Student: A tryptophan sits in a loop near the end of our target, a hydroxylase from Pseudomonadota, and an 84-residue minibinder is modelled against it.

The target is: MSEADILDALHSVDDPEAGMSVVDLGLVYRVSASDNHVKVEMTMTSPACPLGDYLTDAVAEAVRRVSPDAEVEVVLVWDPPWTPERMSPEAQKRFGWTS

The starting binder is: SSRRVLRRIEELRRMLDRVVLTGSEDEAERFYRRLLRLARRDPIFPEERRDALRIRRENGPVHRASFPYRVILDRMERKVRENQ

A model of the two together, with the target as the first chain:
């Protein structure tokens, strides 16, 4: 299971407040995959955001659906801090982030 | 002062976090009113005022679609910092 395949699966995980995937919102910083282990490093839009457990659990479930034999680790990271610049061009347009 | 406006933006962020956590309609309405008041009082926020009005009209109350307001607050902070 490639890192690209896992990233594609994460497009099914929506942030319920935004109605767009964690990938389109730029919340997924890194996917690391080995034979038995998948690690996803992701963030939130603010350290105070209360959705952390919900989204990390949803990401883990999506990874398990495409890699059922792997141990899945999802870790919240805060460096670098998220900014709207990390969103896909489509998401930036939808939320009015222009330069 | 720019420091005062930045403090008010941060207070609004904390209020929005409470709205998301609790689903409180009353706090969501207070957030929306304070956001519009801030955007009205400072002339550098005409787009943010317009967008907040549009988002409310299209998406309903703040607690049902909070994420666009996070982006609005980030846009406001960027404008304050860039106008320093």
């Amino acid at each position: 299971m490639s890192e690209a395949d896992i990233l594609d699966a994460l497009h099914s995980v929506d942030d319920p407040e935004a109605g767009m995937s964690v990938v389109d919102l730029g919340l997924v910083y890194r996917v690391s995959a080995s034979d038995n282990h998948v690690k996803v490093e992701m963030t939130m839009t603010s350290p105070a955001c209360p959705l952390g457990d919900y989204l990390t659990d949803a990401v883990a479930e999506a990874v398990r659906r495409v890699s059922p034999d792997a141990e899945v680790e999802v870790v919240l990271v805060w460096d670098p801090p998220w900014t709207p610049e990390r969103m896909s061009p489509e998401a930036q347009k939808r939320f009015g982030w222009t330069s | 002062s720019s420091r005062r406006v930045l403090r008010r933006i941060e207070e609004l962020r904390r209020m929005l976090d409470r709205v998301v956590l609790t689903g409180s309609e009353d706090e969501a309405e207070r957030f929306y009113r304070r956001l519009l008041r801030l955007a009205r009082r400072d002339p550098i926020f005409p787009e943010e005022r317009r967008d907040a009005l549009r988002i409310r009209r299209e998406n309903g109350p703040v607690h049902r679609a909070s994420f666009p307001y996070r982006v609005i607050l980030d846009r406001m902070e960027r404008k304050v910092r860039e106008n320093q």

How do they meet?

Tutor: Every structure and verdict here is computed from a modelled interface, not measured. That tryptophan is the target's Trp97. Binder helix 4 lays Val71, Asp74, Arg75 and Arg78 against it, while its Phe67 sits among target residues including Leu25, Trp82 and Phe95. Binder helix 1 rests on the target's Ala48 and Pro50. Each candidate is compared with the baseline, the best design so far.

Student: What does the change S24D do?

Tutor: It ranks about level and is not kept. Neither serine nor aspartate in this binder loop makes lasting contact with the target.

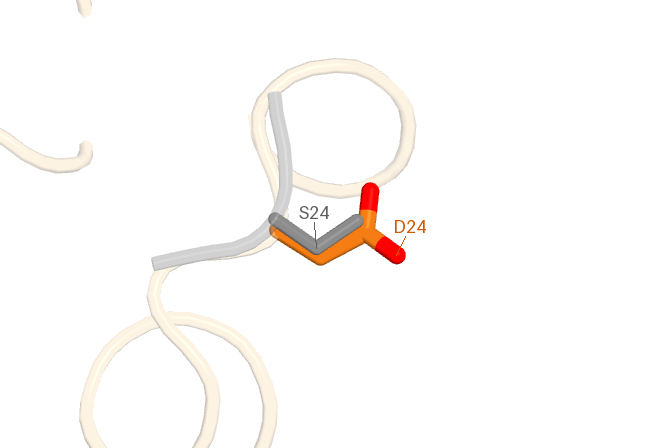
S24D has no target residue close enough to draw; close-ups show old side chains gray, new ones orange and target residues blue. Each close-up shows one of several predicted models, with close polar atoms joined by dashes; the text counts only contacts that most of the models share.

Student: And R78Y?

Tutor: It underperforms in silico. Arg78 forms a salt bridge with the target's Glu85, lies against Trp97 and hydrogen-bonds to the Thr98 backbone. Tyrosine probably cannot replace that combination, though this candidate has no reliable pose to inspect.

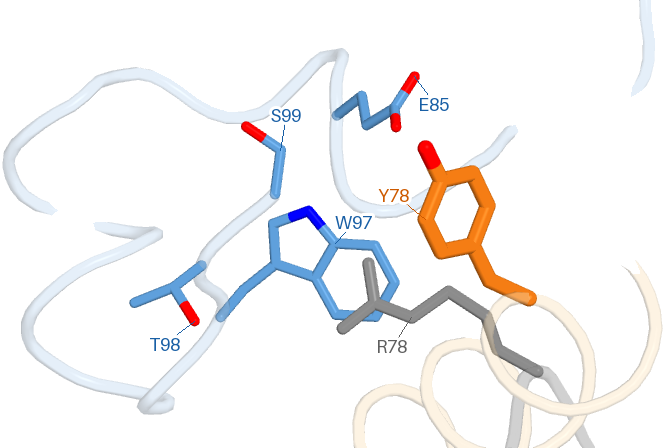
R78Y with target Glu85, Trp97 and Thr98.

Student: What about R70P?

Tutor: That ranks worse. Arg70 only grazes the target's Thr45 and Ser46, and the candidate cannot be placed confidently. Proline lacks a backbone amide hydrogen, so it may disrupt helix 4.

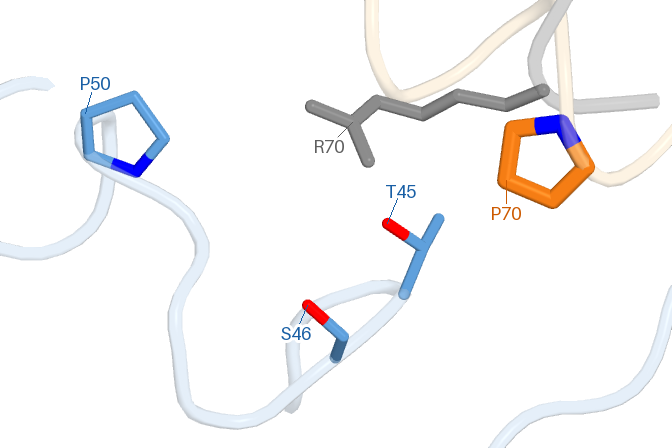
R70P with target Thr45, Ser46 and Pro50.

Student: How does V20Q fare?

Tutor: It ranks better and becomes the baseline. On helix 1, valine touches the target's Pro50, and the longer glutamine also reaches Cys49, which may help. However, Leu21 leaves target Pro50, Phe67 leaves target Met87, and Arg78 loses its salt bridge, so the contacts explain the gain only partly.

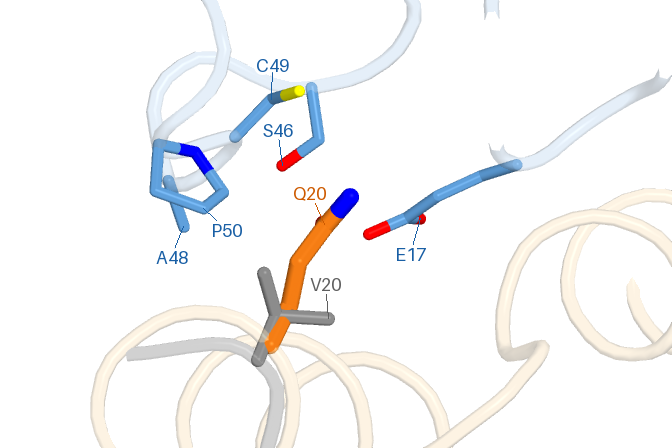
V20Q, with the old binder laid onto the new pose, near target Cys49 and Pro50.

Student: And H63D?

Tutor: It is predicted to diminish binding. Neither residue at this helix 4 position steadily touches the target, and Gln20 even gains a hydrogen bond to target Glu17. The contacts do not explain the loss.

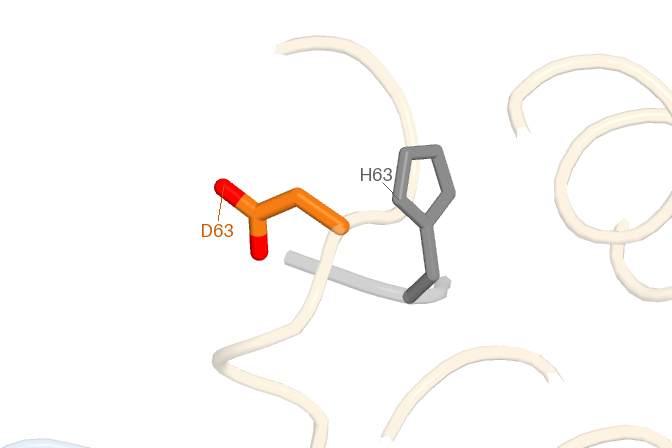
H63D, with no target residue near enough to draw.

Student: What happens with D74F?

Tutor: It outperforms the baseline in silico by a wide margin and is carried forward. Aspartate touches the target's Pro84 and Trp97; phenylalanine keeps both and adds Trp82 and Thr83. An aromatic ring plausibly suits this largely nonpolar patch better than a charge does. Phe67 also regains target Met87, and Arg78 its salt bridge.

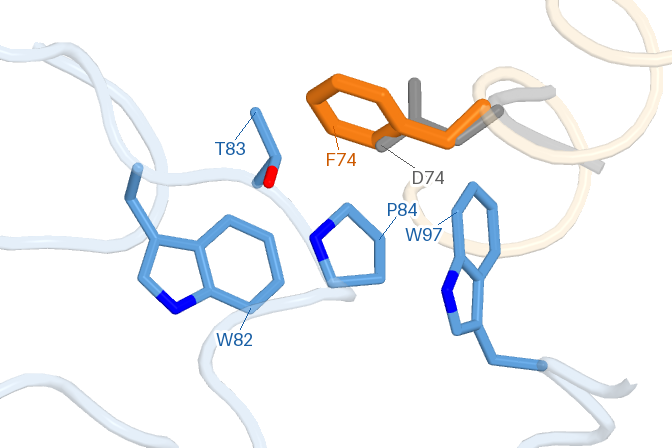
D74F with target Trp82, Thr83, Pro84 and Trp97.

Student: And F67K?

Tutor: It is predicted to destabilize the complex greatly. Lysine forms salt bridges with the target's Asp15 and Glu17 and still touches Thr45, but abandons Ala18, Leu25, Trp82, Met87 and Phe95. Binder Ser66 also loses its hydrogen bond to Glu17. Pairing charges apparently cannot repay the lost hydrophobic packing.

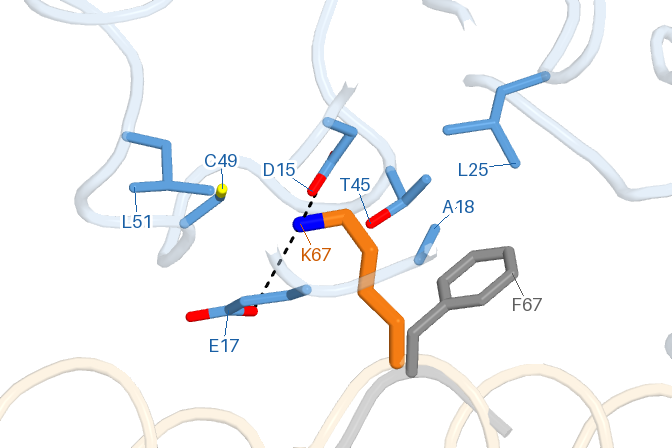
F67K with target Asp15, Glu17, Leu25 and Thr45.

Student: What does L21R do?

Tutor: The ranking hardly moves, so leucine stays. Arginine rests against the target's Ala48, which leucine merely brushes, and Gln20 gains a hydrogen bond to target Ser46. Added contacts need not improve a design.

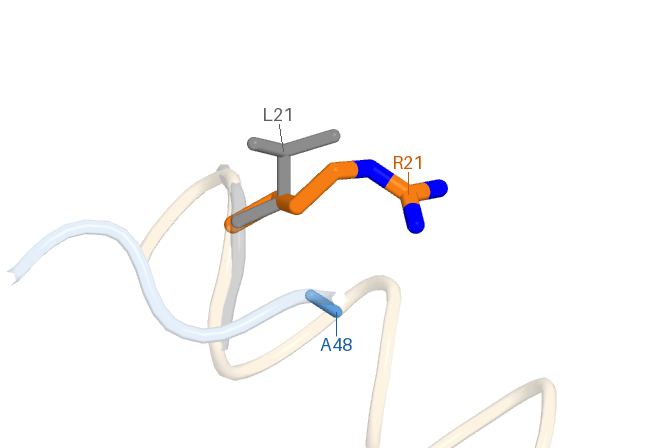
L21R with target Ala48.

Student: Suppose Q20M, F67S, R70Y and F74L come together?

Tutor: That candidate ranks far worse, and its placement is uncertain. In the baseline, Gln20 touches target Cys49 and Pro50, Arg70 touches Thr45 and Ser46, and both phenylalanines meet Trp82. Losing those two rings is a plausible cause, but no change is isolated.

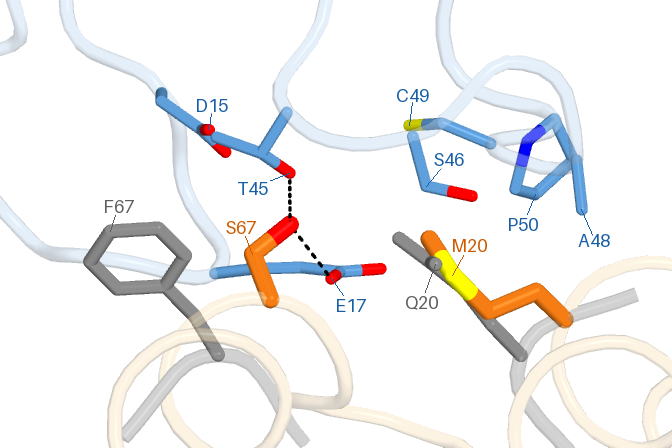
F67S and Q20M with target Glu17, Thr45, Cys49 and Pro50.

Student: How about R78M?

Tutor: It underperforms badly in silico. Methionine still lies against the target's Trp97 but loses the Glu85 salt bridge and the Thr98 backbone bond, while binder Arg70 and Arg75 shed some packing. Since tyrosine also ranks worse here, arginine's charged, hydrogen-bonding tip seems important.

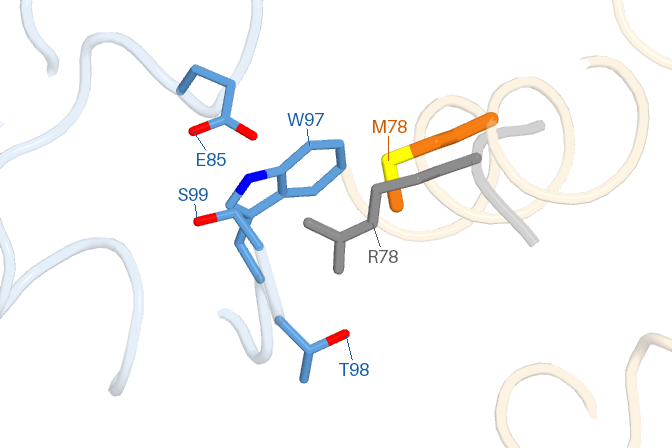
R78M with target Glu85, Trp97 and Thr98.

Student: What of F67W, P68V, R70L and F74Y together?

Tutor: They are predicted to boost binding, and all four enter the baseline. Trp67 keeps most of phenylalanine's target partners, dropping Met87 and adding Asp15 and Glu17. Val68 touches target Phe95 as proline does. Leu70 keeps target Thr45 and trades Ser46 for Trp82. Tyr74 packs against target Trp82, Pro84 and Trp97, and hydrogen-bonds to the Trp82 backbone.

Elsewhere, binder Arg13 gains a bond to the target's Thr45 backbone, and Arg78 loses its salt bridge. Keeping aromatic packing while adding hydrogen bonds may be what helps, but no single change can take the credit.

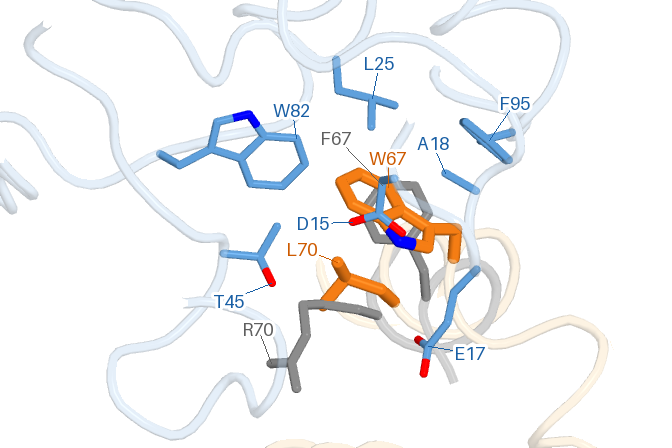
F67W and R70L with target Asp15, Glu17, Thr45, Trp82 and Phe95.

Student: And L21V?

Tutor: It ranks about the same and is set aside. Both side chains touch the target's Pro50, so the smaller one seems sufficient.

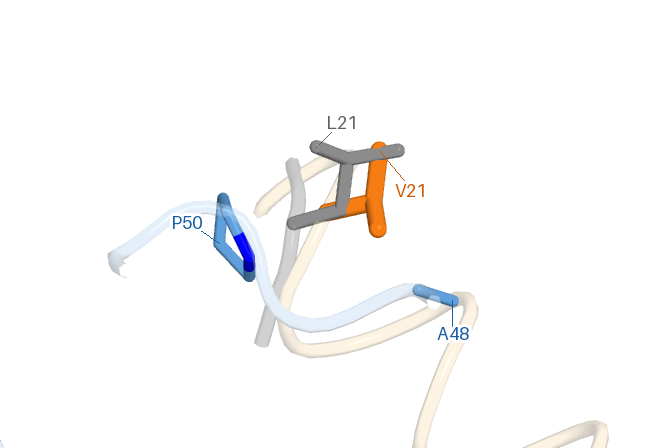
L21V with target Ala48 and Pro50.

Student: What comes of R13F?

Tutor: It is roughly a tie in silico, so arginine remains. Phenylalanine gives up the bond to the target's Thr45 backbone and finds no steady partner, while Arg78 recovers its salt bridge. Either these offset each other or neither matters much.

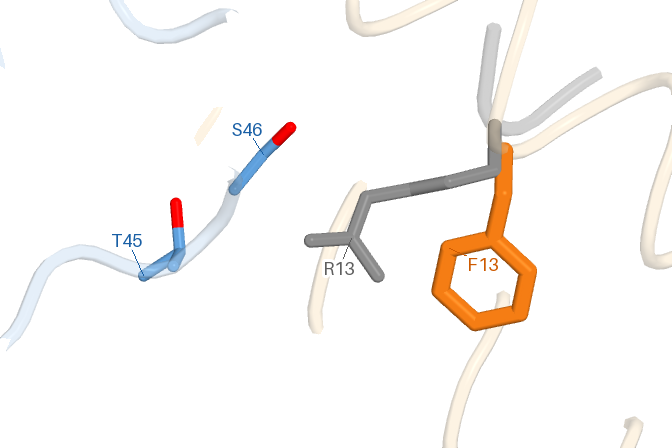
R13F with target Thr45 and Ser46.

Student: How do W67I, L70V, V71M and R78Y fare together?

Tutor: They are predicted to diminish binding sharply, and no trustworthy pose emerges. The original residues span the target from Leu25 and Trp82 to Phe95, Trp97 and Thr98. R78Y alone ranks worse on an earlier baseline and may contribute, but the blame cannot be divided.

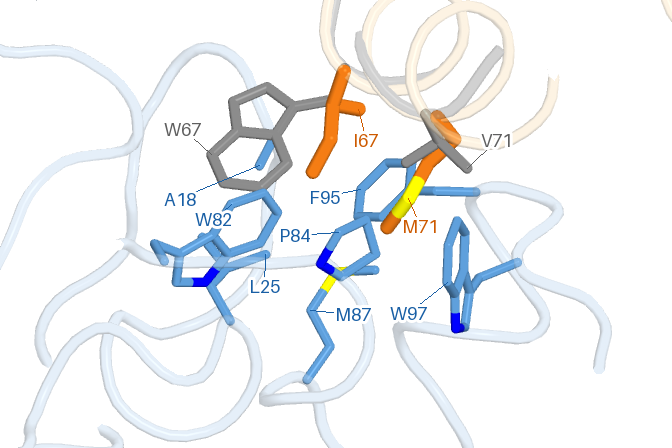
W67I and V71M, with the candidate laid onto the earlier design's pose, near target Leu25, Trp82, Phe95 and Trp97.

Student: And Q20A?

Tutor: The rank is essentially unchanged, and glutamine is retained. In this baseline Gln20 hydrogen-bonds to the target's Glu17, which alanine only skims. That bond appears dispensable, and glutamine's earlier advantage over valine may depend on the surrounding design.

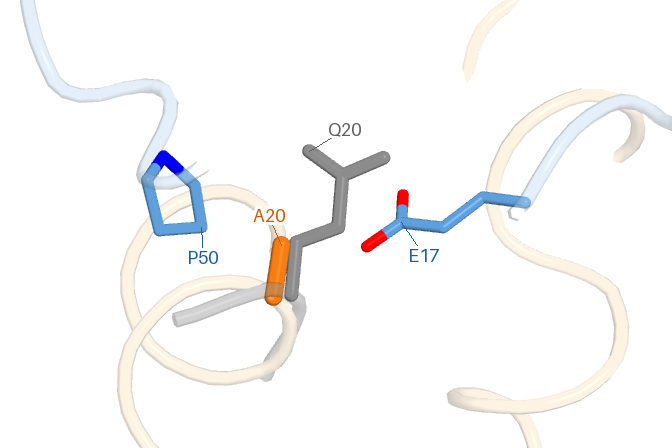
Q20A with target Glu17 and Pro50.

Student: What about V71L?

Tutor: It ranks far worse. Valine sits against the target's Phe95 and Trp97; leucine keeps both and reaches Pro84. But Leu70 loses target Trp82, and Arg75 loses its bond to the target's Gly96 backbone. The extra bulk probably nudges helix 4 out of its close fit.

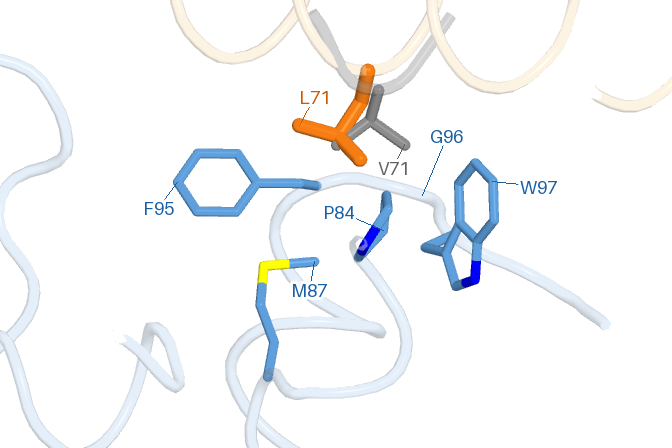
V71L with target Pro84, Phe95, Gly96 and Trp97.

Student: And L21A?

Tutor: It is neutral in silico and is not adopted. Alanine touches the target's Pro50 as leucine does, suggesting again that this position asks little of its side chain.

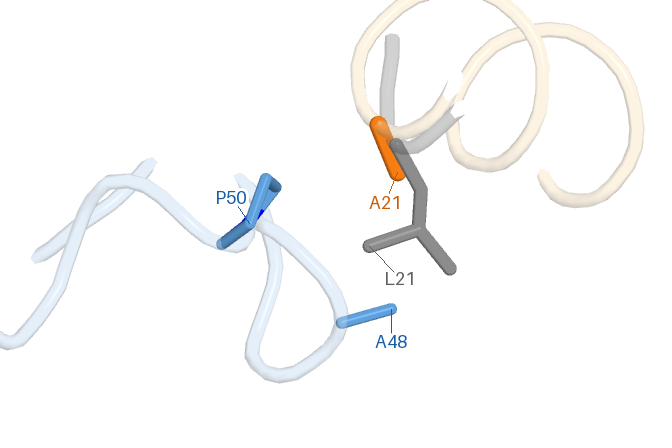
L21A with target Ala48 and Pro50.

Student: Which design is best overall?

Tutor: The one carrying V20Q, F67W, P68V, R70L and, by way of phenylalanine, D74Y. It ranks far better than the start, and its interface is predicted with confidence.

Its sequence is: SSRRVLRRIEELRRMLDRVQLTGSEDEAERFYRRLLRLARRDPIFPEERRDALRIRRENGPVHRASWVYLVILYRMERKVRENQ

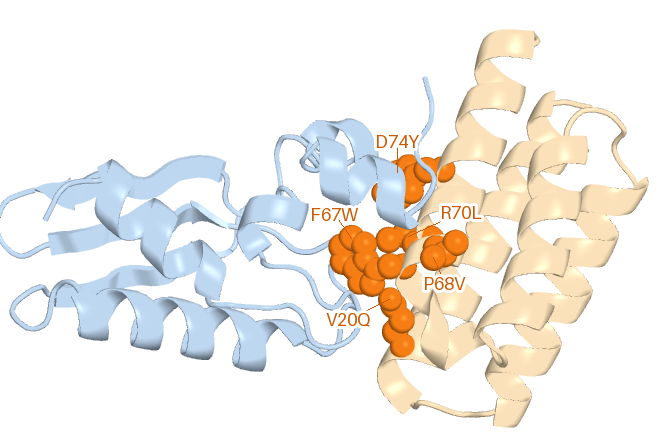
The whole final complex, with the target pale blue, the binder pale orange and side chains that differ from the start as orange spheres.

Student: So what does this target want from a binder?

Tutor: The predictions favor an interface carried by helix 4. They prefer an aromatic residue at binder position 67, among the target's Leu25, Trp82 and Phe95, and another at 74, against Trp82, Pro84 and Trp97. Between them, they favor compact valine at 71. At 78 they favor arginine, whose bond to the target's Thr98 backbone persists in the better designs while its salt bridge comes and goes.

Binder Ser66, Val68, Leu70 and Arg75 add contacts whose separate worth is untested. Positions 13, 21 and 24 tolerate the changes tried, and 20 accepts glutamine or alanine. The predictions argue against trading the ring at 67 for a charge, enlarging 71, replacing Arg78, or placing proline at 70 or aspartate at 63.